Target, morphogenetic protein: MVRAILASTKSQTRRAFSPRMEKLMRAAAAMGEVSHFLDEGSMQPNDLDYVRSFCPYGQPGDRLWVRETWCRQWDDERGFLDECWYRASDPDVVSVDAMEKSPWKPSIHMPRWASRITLDIKAVRIERLQDISDQDAAAEGVATWAPGALSPDSLNADPSDQFRWLWCSINGPDSWDANPWVWVVEFERAKATEKGKRQ

Starting design, an 85-residue minibinder: GLSEADRAYIERLERLQAENPDYVDFVPEGPSARESMRRFVREYRRVFGDDSEESPYEDFGYYIPFSLEELDEEVEAELEEEERR

This is the structural model for those sequences.
């Protein structure tokens, strides 16, 4: 996923509605706030703006930043440096001794300054998980995803079958058949903000 | 202290990243994401009330870049004003 974003082969991500979001949408349908959105096979155009207003990732024009497995670089002579190692890019750390001083940290502890990826949200869509097309599955970056989670036979599968295996590997074996409503967030890498240079 | 929901989120994320070092954790920034979360909490409380069956804050987890207390006060004030009309 991180490597696919860096390679520009991943430009969208899917996240299931929470149980609380699903409960709210069922209640909204019962009250006439939306047409039976969760129970219908097709979306009603007038309901999209209402449902999109609850997207926890934001709206088109907003930014996301990426947290990933990380650590500060360690040098035996200088100690901690101001630069980071990232497990997605730097899995072969120079020495075991450096890793003892600065072990891999989980993403949730990554401060904003350590993040190297900022994304601009281009669109927010709402879909059933299983309605993903081959084009959208390719945009999820399945071709760049780590092969250790897929069998060799999966490399010849259609992108949507590869995405199904990725989804199940992350969310559990029964998670695909649940066919949840998903947020589909389309994005591109944000251009680096120009910082004043002293030269 | 961390809530039970926050601890569960952290444990799930740590498991995912141990098995999938390439896994991405997205963090929203800017006022529009806060506004979306405020709308969700407001509507959830309007429809289901303040009963402790489930908390709408369980969706936000550990990574919220803003004060839940301030958000909750804003929602409470809006709901009280609506009841007066």

The site spanned several target surfaces. The binder's first helix lay against target P106, S107, I108 and I170, and the following loop met the target's N-terminus. A binder strand paired with target R63, W65 and R67, and the second helix covered target L24, F54 and P56, with an acidic loop beside target R20. All structures and binding changes described here were computed, not measured.

Candidate 1 changed A to E at position 33 and R to I at position 46. In the second helix, A33 had grazed target P56 to G58, and R46 had formed a salt bridge with target E33. Predicted affinity went down relative to the starting design. Neither new side chain held a steady contact. The lost charge pair may have mattered, as may the new acid near target D62.

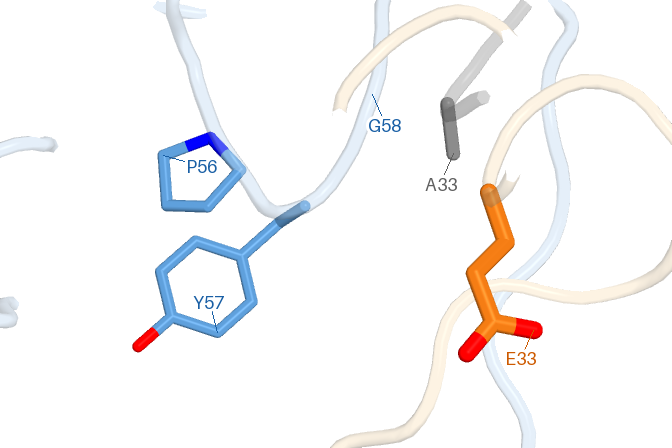
A to E at position 33 beside target P56, Y57 and G58, with the old side chain gray, the new one orange and target residues blue. Here and below, any dashes link polar atoms that lie close in one sampled model; the text follows the consensus of the predictions, so the two can differ.

Candidate 2 changed L to I at position 16 and D to S at position 59. L16 had rested on target I170, while loop residue D59 had hydrogen-bonded to target S18 and paired with target R20. The model placed this candidate level with the current lead, still the starting design. I16 kept the hydrophobic contact, whereas S59 made no steady one. Other binder acids around target R20 probably made D59 dispensable.

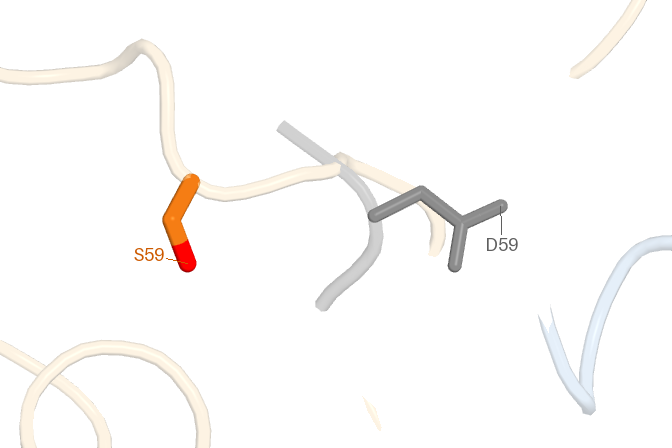
D to S at position 59, with the old binder overlaid on the new pose and no target residue near enough to draw.

Candidate 3 changed Q to I at position 17, F to V at position 40 and S to E at position 55. Q17 had hydrogen-bonded to target S107, F40 had nestled among target R20, M21, L24 and F54, and S55 had brushed target R20. The combination appeared detrimental to predicted binding. Although the E55 backbone bonded to target R20, I17 lost the hydrogen bonds and the smaller V40 reached only target M21 and F54. Either loss could have been responsible.

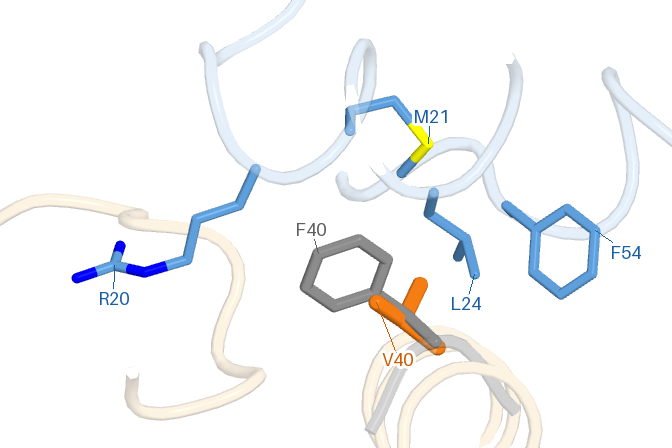
F to V at position 40 among target R20, M21, L24 and F54.

Candidate 4 changed V to A at position 24 and Y to M at position 63. V24, just before the strand, had contacted target M1, V2, I5 and V66 and bonded through its backbone to target R15. Y63 had skimmed target R67. Computed affinity was similar to that of the current lead. A24 traded those contacts for target E68, and M63 stayed peripheral. The contacts did not explain why losing this packing cost so little.

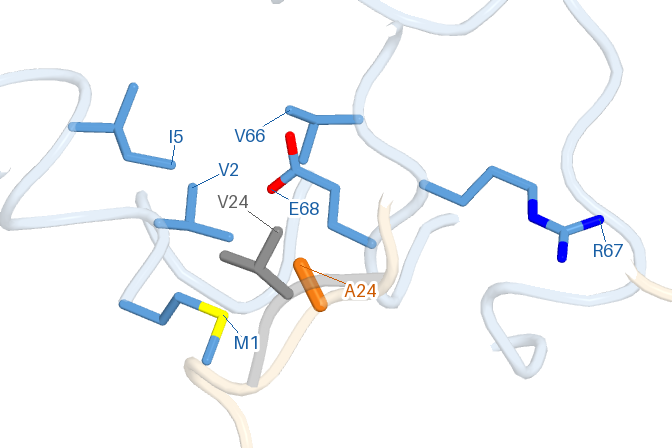
V to A at position 24 near target M1, V2, I5, V66 and E68.

Candidate 5 changed E to A at position 58 and Y to L at position 62. These loop residues had respectively formed a salt bridge with target R20 and leaned on target I108. This binder was predicted to grip the target about as well as the current lead. Neither replacement made a steady contact, suggesting that both original interactions were secondary.

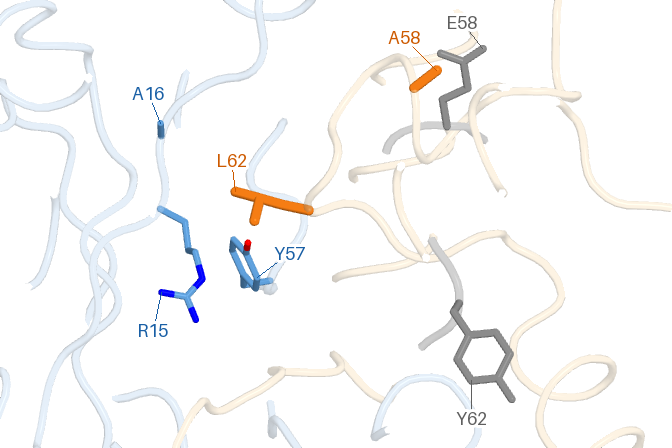
Y to L at position 62 and E to A at position 58 near target R15, A16 and Y57, with the old binder overlaid on the new pose.

Candidate 6 changed S to K at position 32 and M to I at position 37, both in the second helix. S32 had hydrogen-bonded to target D62, and M37 had touched target P56. Predicted affinity went up, and this candidate became the current lead. K32 lay along target Q59 and D62 and bonded to the backbone of target P60, while I37 retained the proline contact. A long, positive side chain plausibly suited this acidic spot, although neither substitution was tried alone.

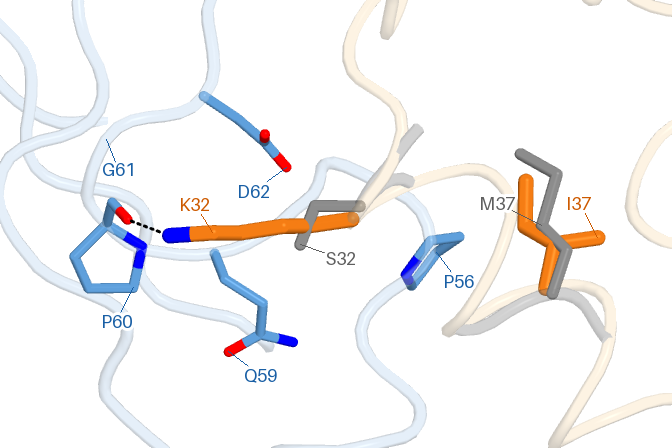
S to K at position 32 and M to I at position 37 beside target P56 and Q59 to D62.

Candidate 7 changed Q to E at position 17, R to K at position 38 and Y to V at position 62. Q17 had bonded to target S107, R38 had lacked a steady partner, and Y62 now only grazed target I108. The model placed this candidate ahead of the current lead, which it replaced. E17 kept target S107 and added a hydrogen bond to target T69, V62 settled against target P56 and Y57, and K38 remained unengaged. Either the carboxylate's acceptance of hydroxyl hydrogen bonds or the new loop packing could have helped.

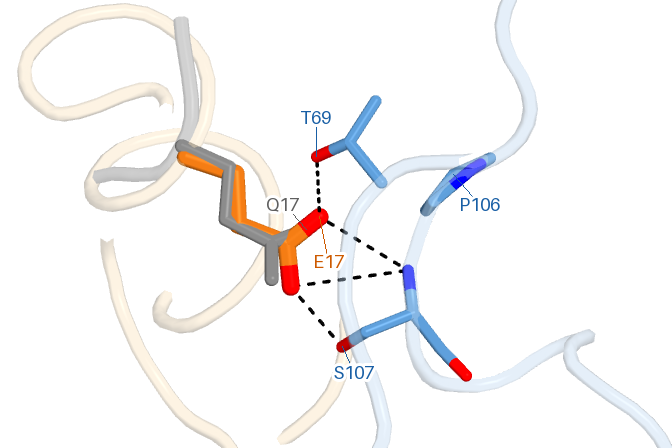
Q to E at position 17 beside target T69, P106 and S107.

Candidate 8 changed V to A at position 24 and S to D at position 55. V24 had occupied the hydrophobic patch at the target's N-terminus, and the S55 backbone had bonded to target R20. The pair appeared inconsequential for predicted binding. A24 retained only target M1, so reduced packing was again tolerated. D55 preserved the backbone bond, which needed no particular side chain.

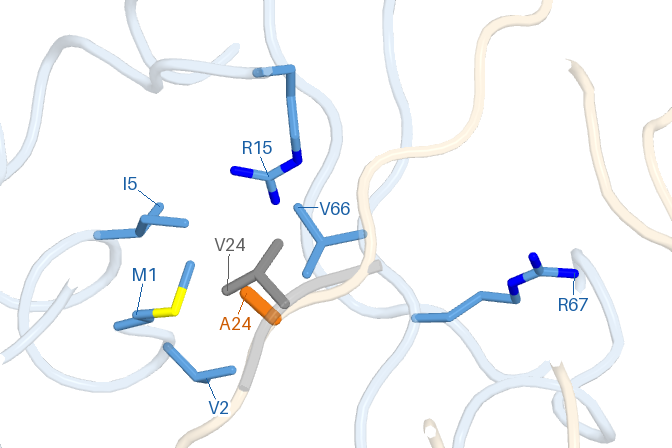
V to A at position 24 near target M1, V2, I5, R15 and V66.

Candidate 9 changed S to D at position 55, D to E at position 59 and Y to M at position 63. S55 had bonded to target R20, D59 had skimmed target S18 and P19, and Y63 had rested on target R67. Computed affinity resembled that of the current lead. D55 kept its bond and the longer E59 reached target S18, while M63 largely withdrew. These small changes may have offset one another.

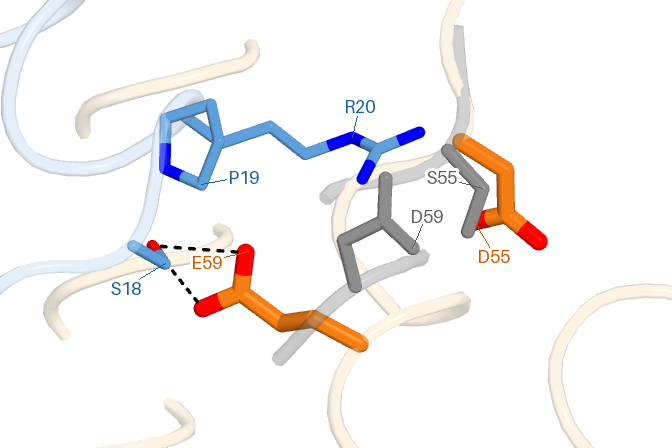
D to E at position 59 and S to D at position 55 beside target S18, P19 and R20.

Candidate 10 changed A to E at position 18, E to D at position 54 and P to D at position 65. A18 had brushed target R87, E54 had touched target R20 and paired with target K23, and P65 had made no steady contact. The modelled grip on the target was about the same. E18 stayed marginal, D54 formed salt bridges with target R20 and K23, and D65 hydrogen-bonded to target W65. Such polar additions may have barely repaid the cost of displacing water.

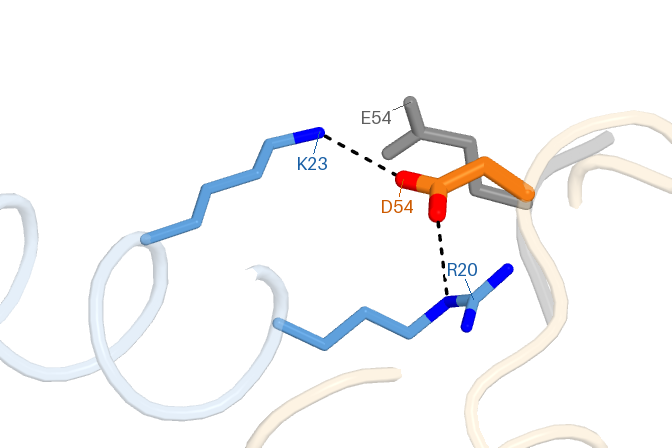
E to D at position 54 beside target R20 and K23.

Candidate 11 changed V to A at position 24 and D to E at position 59. V24 had contacted target M1, V2, I5 and V66, and D59 had grazed target S18 and P19. Predicted affinity went down. A24 kept only target M1 and the backbone bond to target R15, while E59 reached target S18 and R20. Both substitutions had been tolerated in other combinations, so neither clearly explained the decline. Binder E43 also lost a hydrogen bond to target Y50.

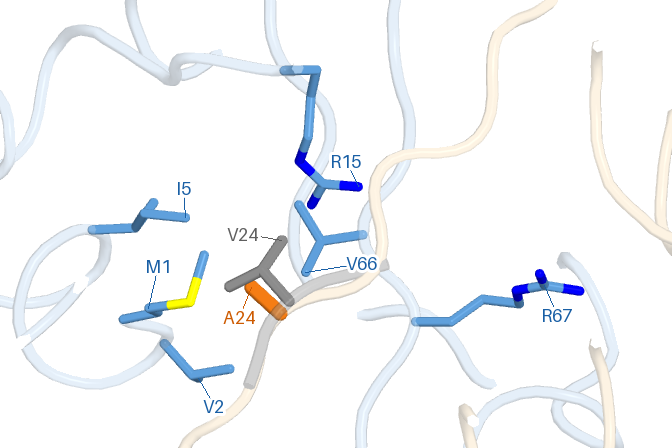
V to A at position 24 with target M1, V2, I5, R15, V66 and R67.

Candidate 12 changed V to I at position 41, S to D at position 55 and P to D at position 65. Only S55 had held a steady contact, through its backbone to target R20. The model placed this candidate level with the current lead. I41 remained unengaged, D55 loosened from target R20, and D65 bonded to target W65, probably an even exchange at the periphery.

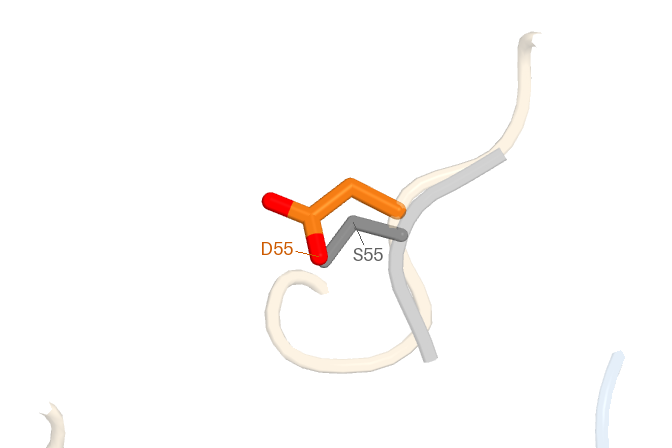
S to D at position 55, with no target residue near enough to draw.

Candidate 13 changed D to L at position 22, E to W at position 29 and K to S at position 32. D22 had bonded to the backbone of target M1, V2 and R3 and formed a salt bridge with that arginine. Strand residue E29 had paired with target R112, and K32 had engaged target Q59, P60 and D62. The combination appeared strongly detrimental to predicted binding. L22 kept a hydrogen bond only to target M1, W29 touched target R112 without complementing its charge, and S32 bonded only to target D62. Removing these charges together probably outweighed the added hydrophobic contact.

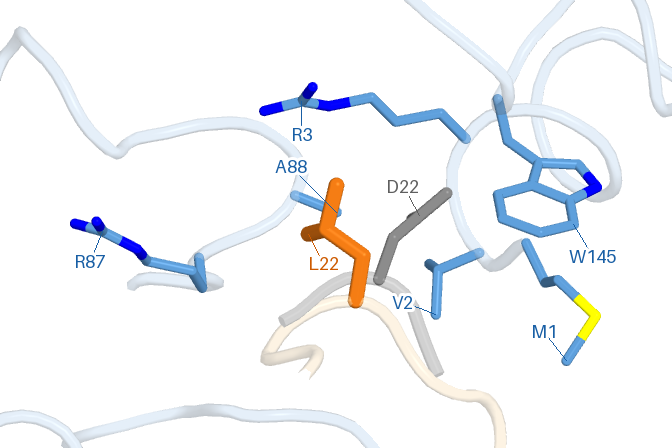
D to L at position 22 near target M1, V2, R3, A88 and W145.

Candidate 14 changed D to M at position 22 and I to F at position 37. D22 had clasped the target's N-terminus, and I37 had touched target P56. Computed affinity was lower than that of the current lead. M22 preserved backbone pairing and reached target W145 but lost the salt bridge and side-chain hydrogen bonds, while F37 found no steady contact. This again suggested a preference for aspartate at position 22, though the bulkier F37 may have contributed.

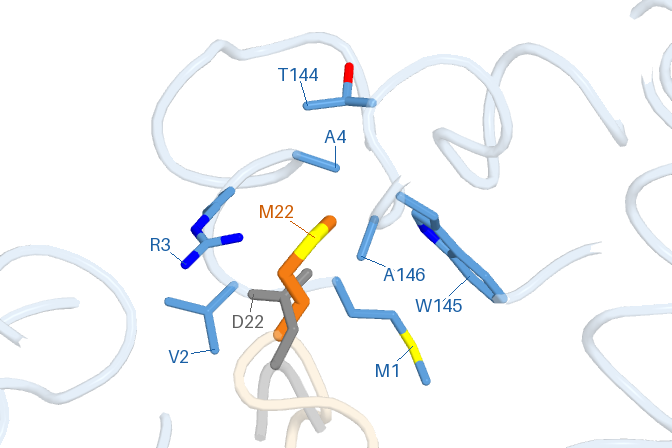
D to M at position 22 near target M1, V2, R3 and W145.

Candidate 15 changed G to S at position 30 and E to G at position 58. G30, just after the strand, had skimmed target D62, and E58 had paired with target R20. This binder was predicted to hold the target about as firmly as the current lead. S30 gained a hydrogen bond to target D62, while G58 gave up the salt bridge. As in candidate 5, that acid seemed expendable.

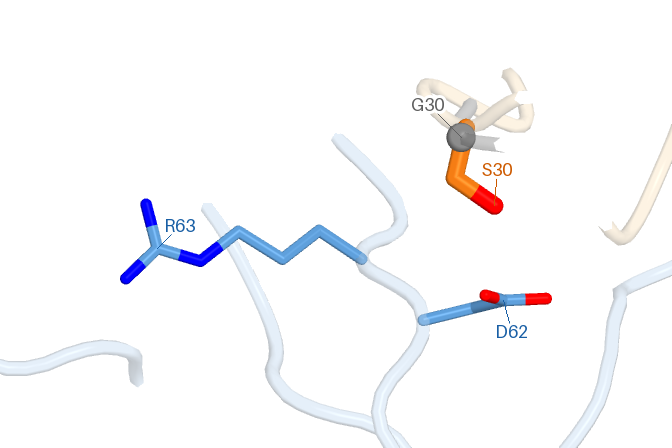
G to S at position 30 beside target D62 and R63.

Candidate 16 changed V to L at position 27, S to Y at position 36 and R to T at position 39. Strand residue V27 had contacted target W65 and R67. S36 and R39 had both bonded to the backbone of target S53 and touched target F54, and S36 had also bonded to target Q59. Predicted affinity went sharply down. L27 kept the strand contacts, but Y36 only brushed target C55 and P56, and T39 retained only target F54. The likely cause was the loss of the helix's hydrogen bonds, perhaps because tyrosine was too large and threonine too short.

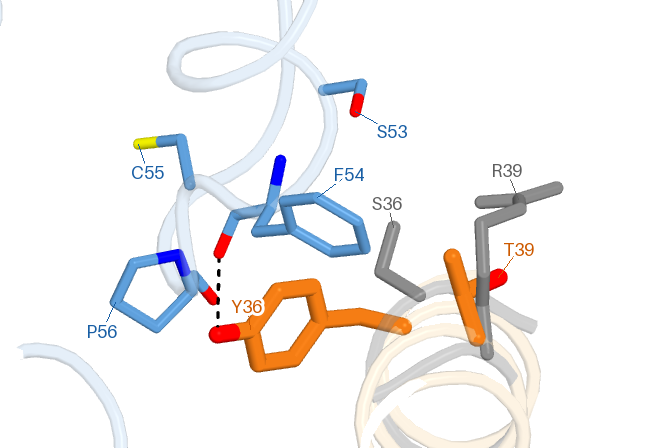
S to Y at position 36 and R to T at position 39 beside target S53 to P56, with the old binder overlaid on the new pose.

Candidate 17 changed L to H at position 16, G to K at position 30 and S to D at position 55. L16 had rested on target I170, G30 had grazed target D62, and the S55 backbone had bonded to target R20. The model placed this candidate far behind the current lead. H16 still touched target I170, K30 had no steady partner, and D55 loosened from target R20. Since D55 had been tolerated repeatedly, the likelier causes were polar histidine against a hydrophobic surface or a long lysine straining the turn.

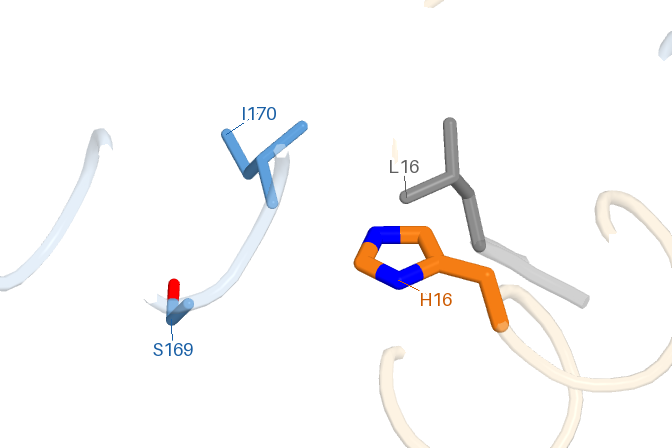
L to H at position 16 beside target S169 and I170.

Candidate 7 was the best design overall, with a confidently predicted interface and better computed binding than the start. It carried Q to E at position 17, S to K at position 32, M to I at position 37, R to K at position 38 and Y to V at position 62.

Its sequence: GLSEADRAYIERLERLEAENPDYVDFVPEGPKARESIKRFVREYRRVFGDDSEESPYEDFGVYIPFSLEELDEEVEAELEEEERR

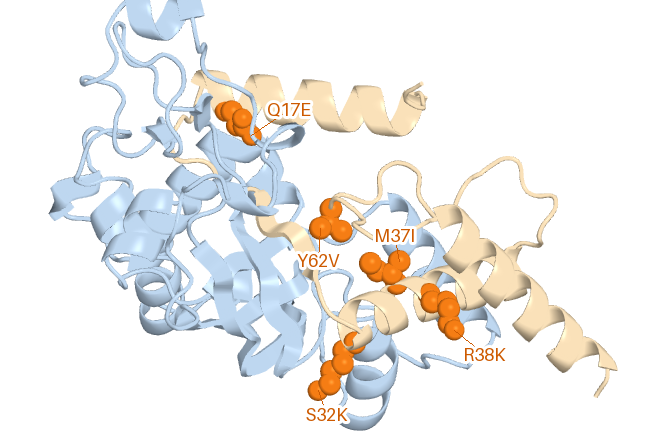
The final complex, with the target pale blue, the binder pale orange and side chains differing from the start as orange spheres.

Taken together, the predictions favored a binder that paired its strand with target R63 to R67 and placed hydrophobic groups on either side: an aliphatic residue at position 16 against target I170, and F40 against target M21, L24 and F54. F26, among target I5, L64, V66 and F187, looked central but was never varied. Favored polar residues were D22 at the target's N-terminus, E17 at target T69 and S107, E29 at target R112, K32 near target D62, small S36 and long R39 at target S53, and R46 at target E33. Compact aliphatic residues at positions 37 and 62 suited target P56.

Because substitutions came in groups, these assignments remained inferences. Further acid changes in the binder's loop at positions 54 to 65 offered no predicted gain. The predictions argued against hydrophobic replacements at positions 17, 22, 29 and 46, aromatic bulk at positions 36 and 37, shrinking F40, and combining histidine at position 16 with lysine at position 30.